# Designing a minibinder for the UPF0102 protein SAMN05660964_00006

The target is the UPF0102 protein SAMN05660964_00006, from Pseudomonadota.

Target sequence: MDNKPTAPHLQRGISTEQLACEHLQASGLHLLHQNYRLKMGEIDLIMRDGSIIVFVEVRYRKTRRYGGALHSIDPRKQARIIRTAQHYLQYRAPDAQARFDVVAVEGDNTILWIKNAFDTG

Starting minibinder sequence: MEKTYELDGVEMTEEQVRELKDAYMRLPKKGSEAEADRLFSAEAARILGLDEDKNSKLYKKSFDALRELIKQGPNASPDQLMLGVAAQ

The two are predicted to dock like this:
């Protein structure tokens, strides 16, 4: 319990990741890890939904353009997320089922939660 | 497991999003916007399995946004539509 210094994002309010995390917690998920980083990749949030481990990519969108302003996660980033998640599962939850979600957060706190957004196959 | 979208407490599958697009495209081209809004909202509630009378006020903003986005981009994918709604 040694977080006395105030980080810049706390001075400016709740970060995009914290907003996503709070939304998922209000929906019944439990936080296991934030910013899980290995040399092979990183995962923004790791949550538990009952017996399922949920790996979450958090995206922030500034634009209000329709029809083409948004990008899916490119395949190379997806591969890094999947490899990192597989390592997490092997080391910390070898028997757990898992899924990959995306949470898109708009600046007005509107949240789109895409469950099972991409597959490992 | 099936890909779904959750917005304002309403969960939708990719197929349900496509059904909503189809429902909009079947609306009469002539008539008042208020009539079109009521028809789309009723069909949307049916497609999503919502109680149309009790839930119409709770989900009106989302239905209005979906209707407008489908109107503007009838070829948009489910991802593009849902992300556009969230940005509204």
């Amino acid at each position: 319990m040694d977080n006395k210094p105030t980080a810049p994002h706390l001075q400016r309010g709740i970060s995009t990741e914290q907003l996503a995390c709070e939304h998922l917690q209000a929906s019944g998920l439990h936080l296991l890890h934030q910013n899980y980083r290995l040399k092979m990749g990183e995962i923004d949030l790791i949550m538990r939904d009952g017996s399922i481990i949920v790996f979450v990519e958090v995206r922030y969108r500034k634009t209000r353009r329709y029809g083409g302003a948004l990008h899916s996660i490119d395949p190379r980033k997806q591969a890094r997320i999947i490899r990192t998640a597989q390592h997490y599962l092997q080391y910390r939850a070898p028997d757990a089922q898992a899924r990959f979600d995306v949470v898109a957060v708009e600046g007005d706190n509107t949240i789109l939660w895409i469950k099972n957004a991409f597959d490992t196959g | 497991m099936e890909k779904t979208y959750e917005l304002d407490g309403v969960e939708m599958t990719e197929e349900q999003v496509r059904e909503l697009k189809d429902a909009y495209m079947r609306l009469p081209k002539k008539g008042s916007e208020a009539e079109a809004d009521r028809l789309f909202s009723a069909e949307a509630a049916r497609i999503l399995g919502l109680d149309e009378d009790k839930n119409s006020k709770l989900y009106k903003k989302s239905f209005d946004a979906l209707r407008e986005l489908i109107k503007q981009g009838p070829n948009a994918s489910p991802d593009q539509l849902m992300l556009g709604v969230a940005a509204q």

All structures and binding outcomes here are computed predictions, not measurements.

Variant 1. Q: Following E6L and L83Q, how does the binder compare with its parent, the starting design? A: It is predicted to bind far worse. In the parent, binder E6 pairs its backbone with target W113, while L83, on the binder's fourth helix, rests against target L112. The variant cannot be placed reliably, so its contacts are unknown. Polar glutamine may be a poor partner for the target's leucine, but either mutation could be responsible. Both are dropped.

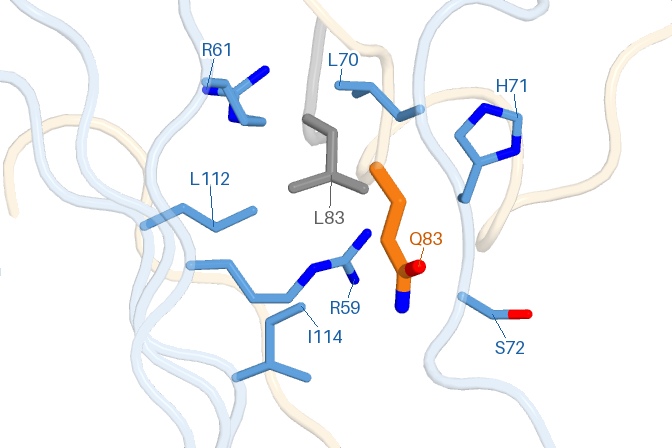
L83Q near target R61, L70, H71, L112 and I114, with the old side chain gray, the new one orange and target residues blue. Each close-up shows one of several predicted models, with close polar atoms joined by dashes; only those that persist from model to model count as bonds in the text.

Variant 2. Q: Is binding better after E6V and Q80E, or not? A: Far better, the prediction says. On the binder's first strand, V6 keeps the backbone hydrogen bond to target W113 and now lies against target K115 as well as W113. Valine favors strands and may suit the nonpolar parts of those side chains. Binder E80 meets target H71, where Q80 had no steady partner, while binder M1 loses its packing with target N116. Neither mutation can take sole credit, and both enter the new parent.

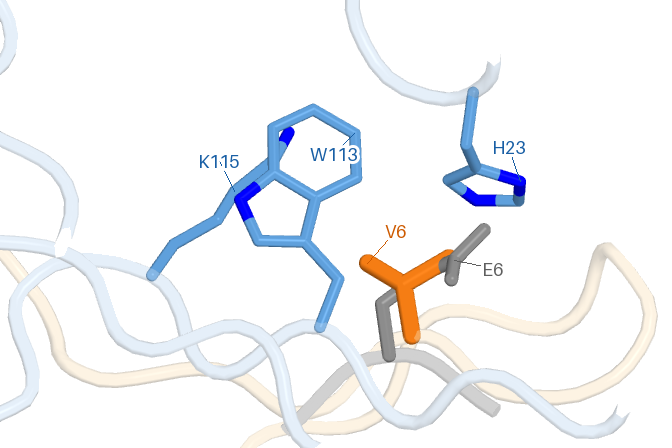
E6V with target H23, W113 and K115.

Variant 3. Q: What consequence does Y59F have for binding? A: Essentially none; predicted binding is about the same. The mutation removes a hydroxyl from an aromatic ring on the binder's third helix. Neither residue makes lasting contact with the target, which probably explains the indifference. The parent keeps Y59.

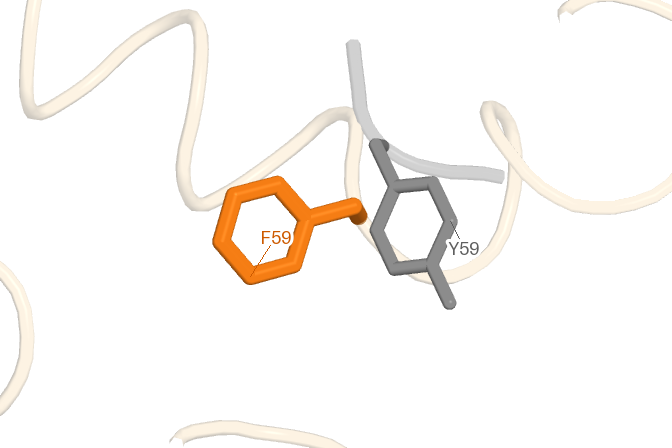
Y59F, with no target residue close enough to draw.

Variant 4. Q: If the M1H, E11Y and E80L variant were made, would it lose grip on the target? A: Yes, its predicted grip would loosen greatly. In the parent, binder M1 touches target R99, binder E11 forms a salt bridge from the second strand to target K115, and binder E80 meets target H71. No dependable bound arrangement emerges for the variant. Tyrosine cannot supply the charge for that salt bridge, a plausible cost, although the other mutations may matter too. None is kept.

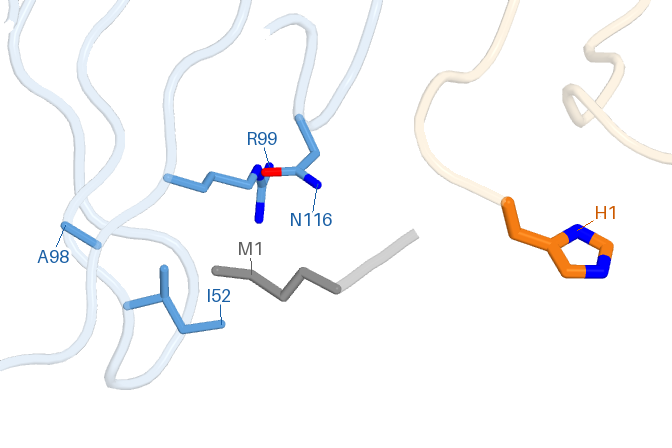
M1H with target I52, A98, R99 and N116.

Variant 5. Q: Is the effect of K3N and D79N on affinity positive, negative, or null? A: Strongly negative, as modelled. K3, in the binder's opening loop, lies along target I114, N116 and A117, whereas binder D79 has no steady partner on the target. The variant's placement is uncertain. Asparagine may be too short to cover the surface that lysine does, but a cost from D79N cannot be excluded. The parent stays.

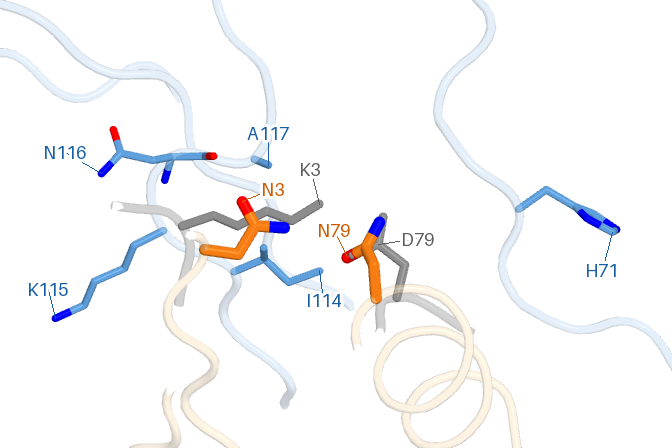
K3N and D79N with target H71, I114, K115, N116 and A117.

Variant 6. Q: Following L83A alone, how does the binder compare with the parent? A: It is expected to bind far worse. Binder L83 sits against target H71 and L112, while alanine touches target L70 instead. The binder shifts, gaining a backbone hydrogen bond from its D8 to target I111 and losing the contact between its K3 and target N116. Leucine's nonpolar bulk seems to help seat the fourth helix, and the new hydrogen bond does not compensate. L83 stays.

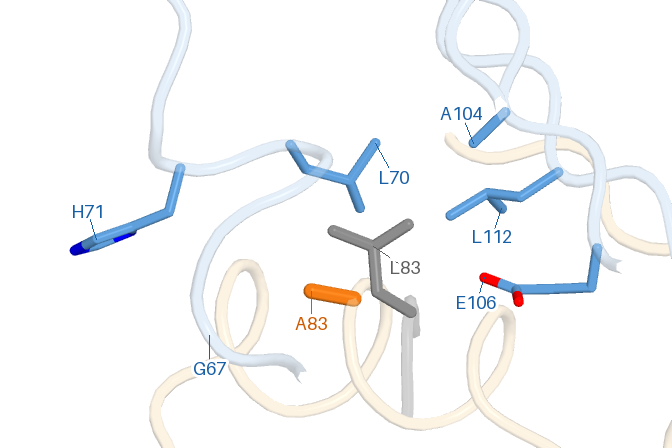
L83A with target L70, H71, A104, E106 and L112.

Variant 7. Q: Is binding better after P28A, or not? A: Better, yes, by prediction. Position 28 is in the binder's first helix and has no persistent target contact with either residue. Elsewhere, binder M1 loses its contact with target R99, so the contacts do not explain the gain. Alanine generally suits helices better than proline and may help the binder's own fold. P28A joins the parent.

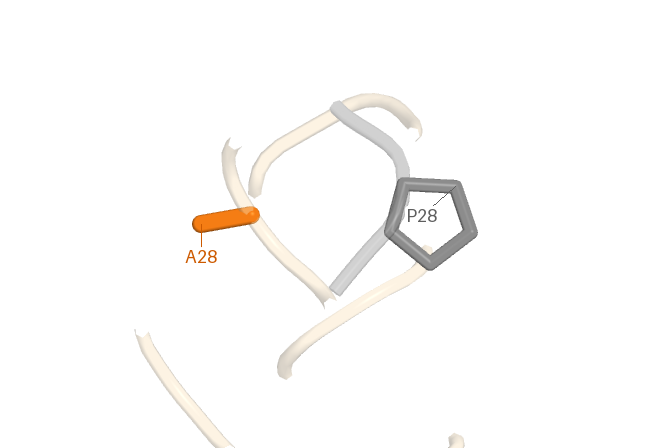
P28A, with no target residue near enough to show.

Variant 8. Q: What consequence do E2K, Q72Y and A86H have for binding? A: Predicted binding becomes much weaker. Binder position 2 only grazes target K115 and N116 either way. Binder loop residue 72 trades a faint touch on target Y66 for packing against R65, and binder H86 loses the contact A86 made with target E106. The binder shifts and picks up other contacts, including its L83 with target I114, but its Y5 leaves target L112. Histidine may be too large for alanine's place, though its effect is not isolated. All three are discarded.

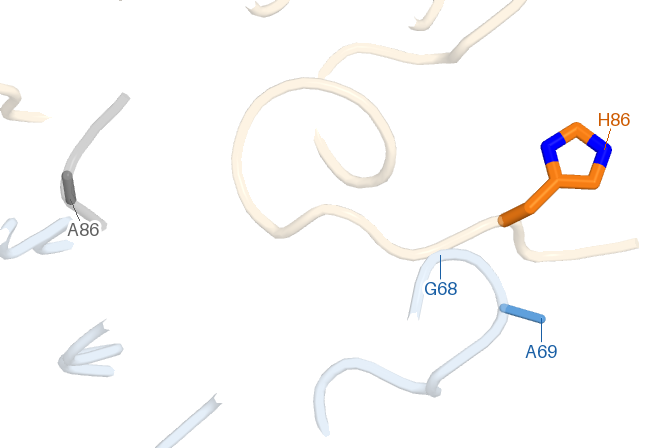
A86H with target G68 and A69.

Variant 9. Q: Is the effect of N75D on affinity positive, negative, or null? A: About null in the prediction. This binder loop position has no stable target contact before or after, so the added negative charge probably has little to act on. Binder M1 regains its contact with target R99 without evident benefit. The parent keeps N75.

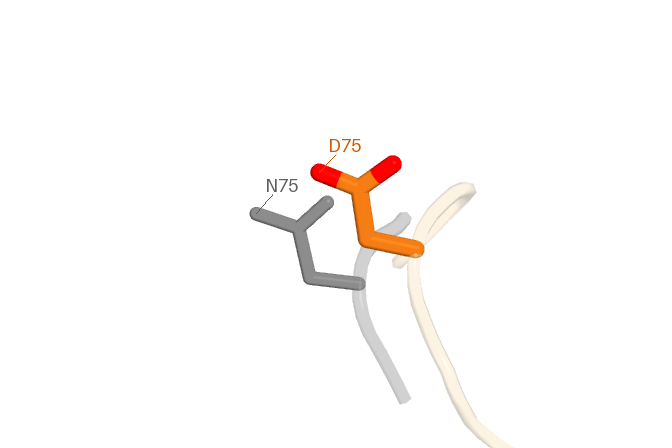
N75D, with no target residue within drawing distance.

Variant 10. Q: Would a variant with E80W and A86Q lose grip on the target? A: Yes, its modelled grip would be far looser. On the parent's fourth helix, E80 now only brushes target L70, and A86 nestles against target E106. The variant binds in a different arrangement, where its W80 finds no steady partner and its Q86 just skims target I73 and P75. The larger side chains may not fit the helix's original seat. Neither is carried forward.

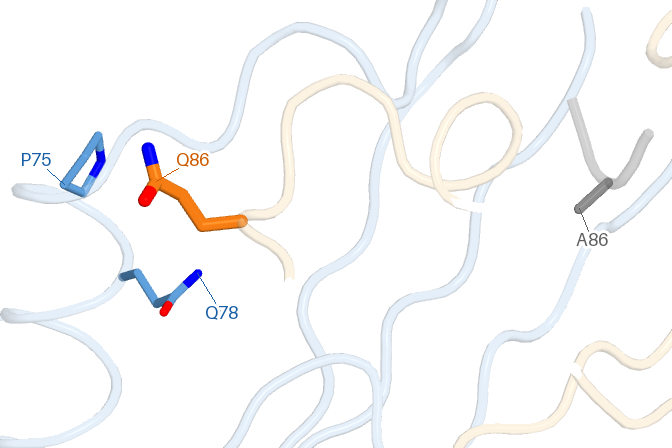
A86Q with target P75 and Q78.

Variant 11. Q: Following V6E, G49D and A76F, how does the binder compare with the parent? A: Its computed binding is far worse. Binder E6 keeps the backbone pairing and packing with target W113 and adds a hydrogen bond to target H23, but it lacks valine's contact with target K115, and the binder shifts. Binder loop positions 49 and 76 stay out of steady contact. This fits a preference for valine at position 6, although the loop mutations could act indirectly. The parent is unchanged.

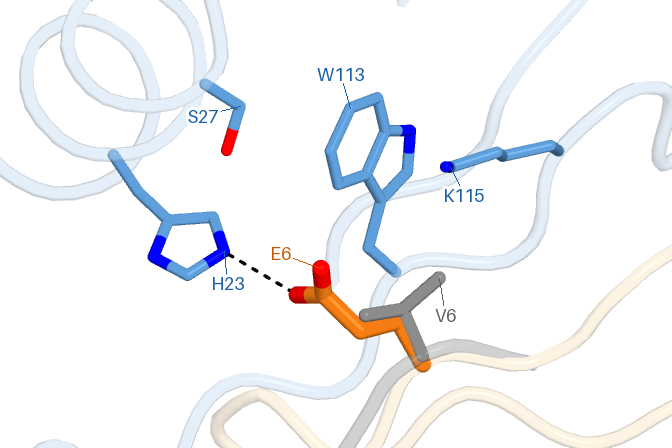
V6E with target H23, S27, W113 and K115.

Variant 12. Q: Is binding better after G49N, or not? A: Not better; it is predicted to be about the same. Neither glycine nor asparagine in this binder loop engages the target steadily, and the loop appears to tolerate the added side chain. The parent is retained.

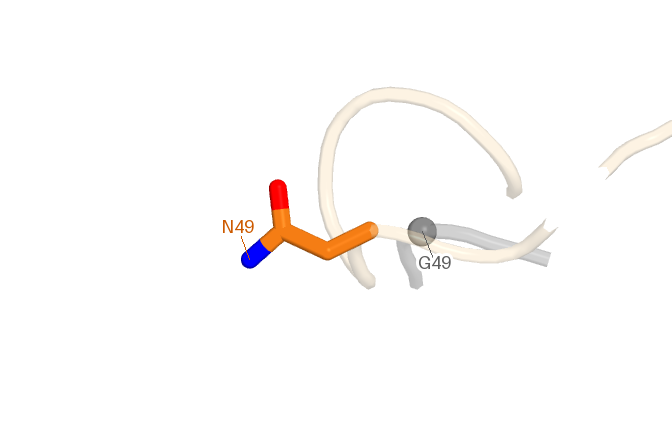
G49N, with no target residue close enough to draw.

Variant 13. Q: What consequence do A76F, E80D and L83A have for binding? A: Modelled binding becomes much weaker. Binder position 76 still has no regular target partner, and binder D80 grazes target L70 just as E80 did. Binder A83 again gives up target L112 for L70, and the binder shifts, bringing its M82 against target I114. Since L83A was costly alone in variant 6, it is the likeliest cause. All three mutations are dropped.

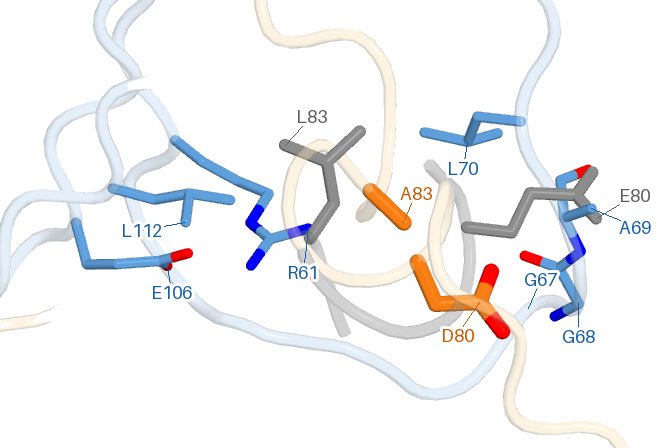
L83A and E80D with target R61, A69, L70, E106 and L112.

Variant 14. Q: If the K61R variant were made, would it lose grip on the target? A: Yes, its grip is predicted to loosen sharply. K61, on the binder's third helix, has no lasting target contact. Arginine keeps the positive charge and forms a hydrogen bond to target T110, while the binder shifts position. The new bond may favor a poorer overall fit, so an added contact need not be a gain. K61 stays.

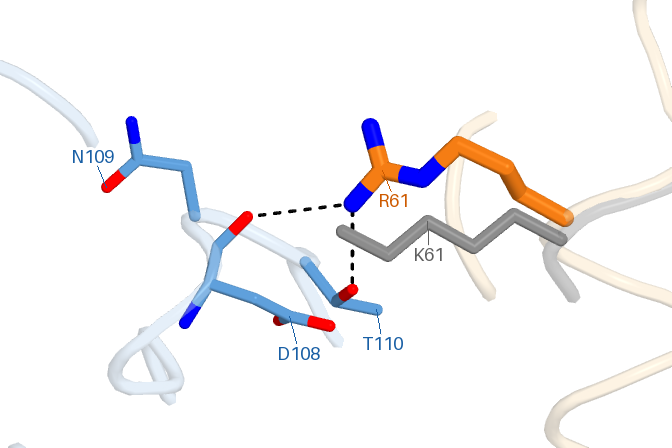
K61R with target D108, N109 and T110.

Variant 15. Q: Is the effect of K3R and S56A on affinity positive, negative, or null? A: Negative, by a large predicted margin. Binder R3 still lies against target I114 and A117 and adds a hydrogen bond to the A117 backbone, but loses lysine's contact with target N116. Binder V6 also loses target K115. Position 56, on the binder's third helix, has no steady target contact either way. Arginine may disturb the fit of the adjoining strand, though S56A could contribute. Neither is kept.

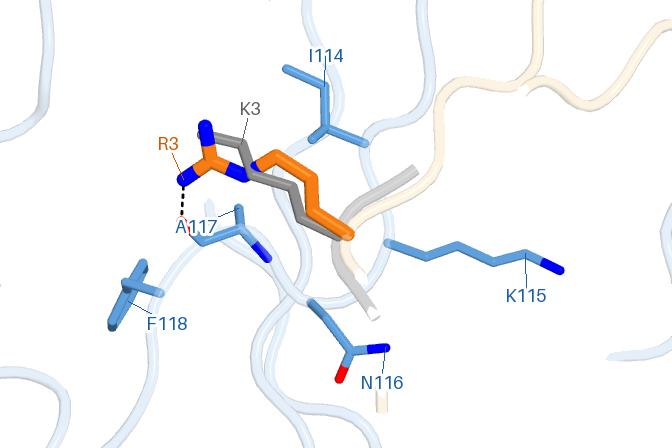
K3R with target I114, K115, N116, A117 and F118.

Variant 16. Q: Following G49N, S62A and I70G, how does the binder compare with the parent? A: It is predicted to bind better. Binder position 49 is in a loop, and 62 and 70 are in the third helix. None holds a target contact before or after, so the contacts leave the gain unexplained. G49N alone made little difference, which points to S62A, I70G or the combination, perhaps acting through the binder's shape. All three enter the parent.

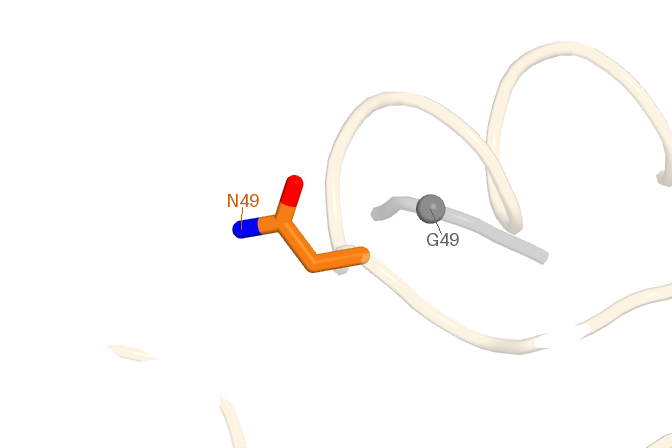
G49N, with no target residue near enough to show.

Variant 17. Q: Is binding better after E2M, Y5Q and V6A, or not? A: Not better; it is predicted to be far worse. Binder E2 only brushes the target, but binder Y5 covers target L112 and I114, and binder V6 meets target W113 and K115. The variant has no trustworthy placement. Losing the aromatic ring and trimming valine probably removes nonpolar surface that the first strand needs, though the individual effects cannot be separated. The parent stays.

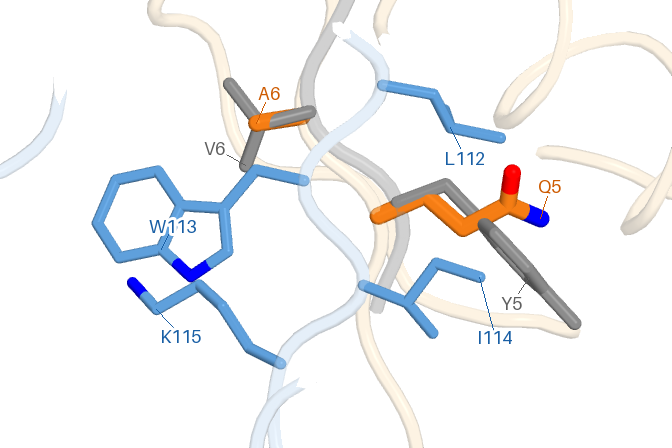
V6A and Y5Q with target L112, W113, I114 and K115.

The best design overall is variant 16, which carries E6V, P28A, G49N, S62A, I70G and Q80E. It is predicted to bind far better than the starting design, and its interface is modelled with confidence.

Final sequence: MEKTYVLDGVEMTEEQVRELKDAYMRLAKKGSEAEADRLFSAEAARILNLDEDKNSKLYKKAFDALRELGKQGPNASPDELMLGVAAQ

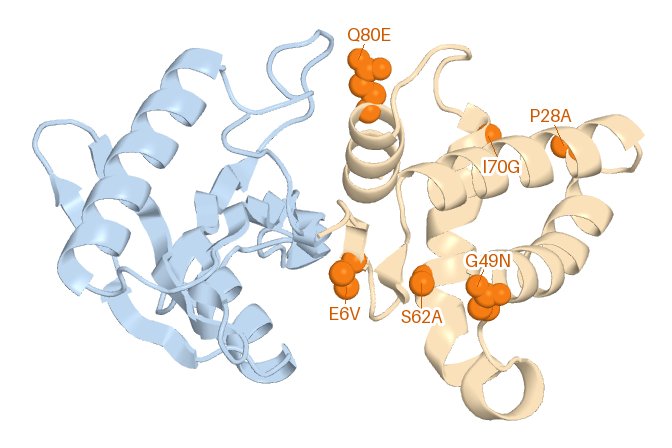
The whole final complex, with the target pale blue, the binder pale orange and side chains that differ from the start as orange spheres.

For this target, the predictions favor a binder strand paired with the target's L112 to K115 strand, through backbone hydrogen bonds from binder T4 to target K115 and from binder V6 to target W113. Around that pairing, the favored binder has an aromatic Y5 over target L112 and I114, a branched, nonpolar V6 against target W113 and K115, and an acidic E11 bridging to target K115. Its K3 runs along target I114, N116 and A117, and its M1 backbone hydrogen bonds to target N116. These side chain preferences are inferred from contacts and combined mutations.

The predictions also favor large nonpolar side chains where the binder's fourth helix meets target L112, supplied by M82 and L83, with L83 also reaching target L70. The case for leucine at 83 is the most direct. Away from the interface, they favor alanine over proline at binder position 28, and G49N, S62A and I70G as a set.

They argue against shrinking binder L83 or swapping K61 for arginine and, less directly, against replacing its K3, Y5 or E11 or adding bulk at 80 and 86. They also give no support to buying a hydrogen bond at the expense of existing fit: the variants that gain one while shifting the binder or shedding packing are all predicted to bind far worse.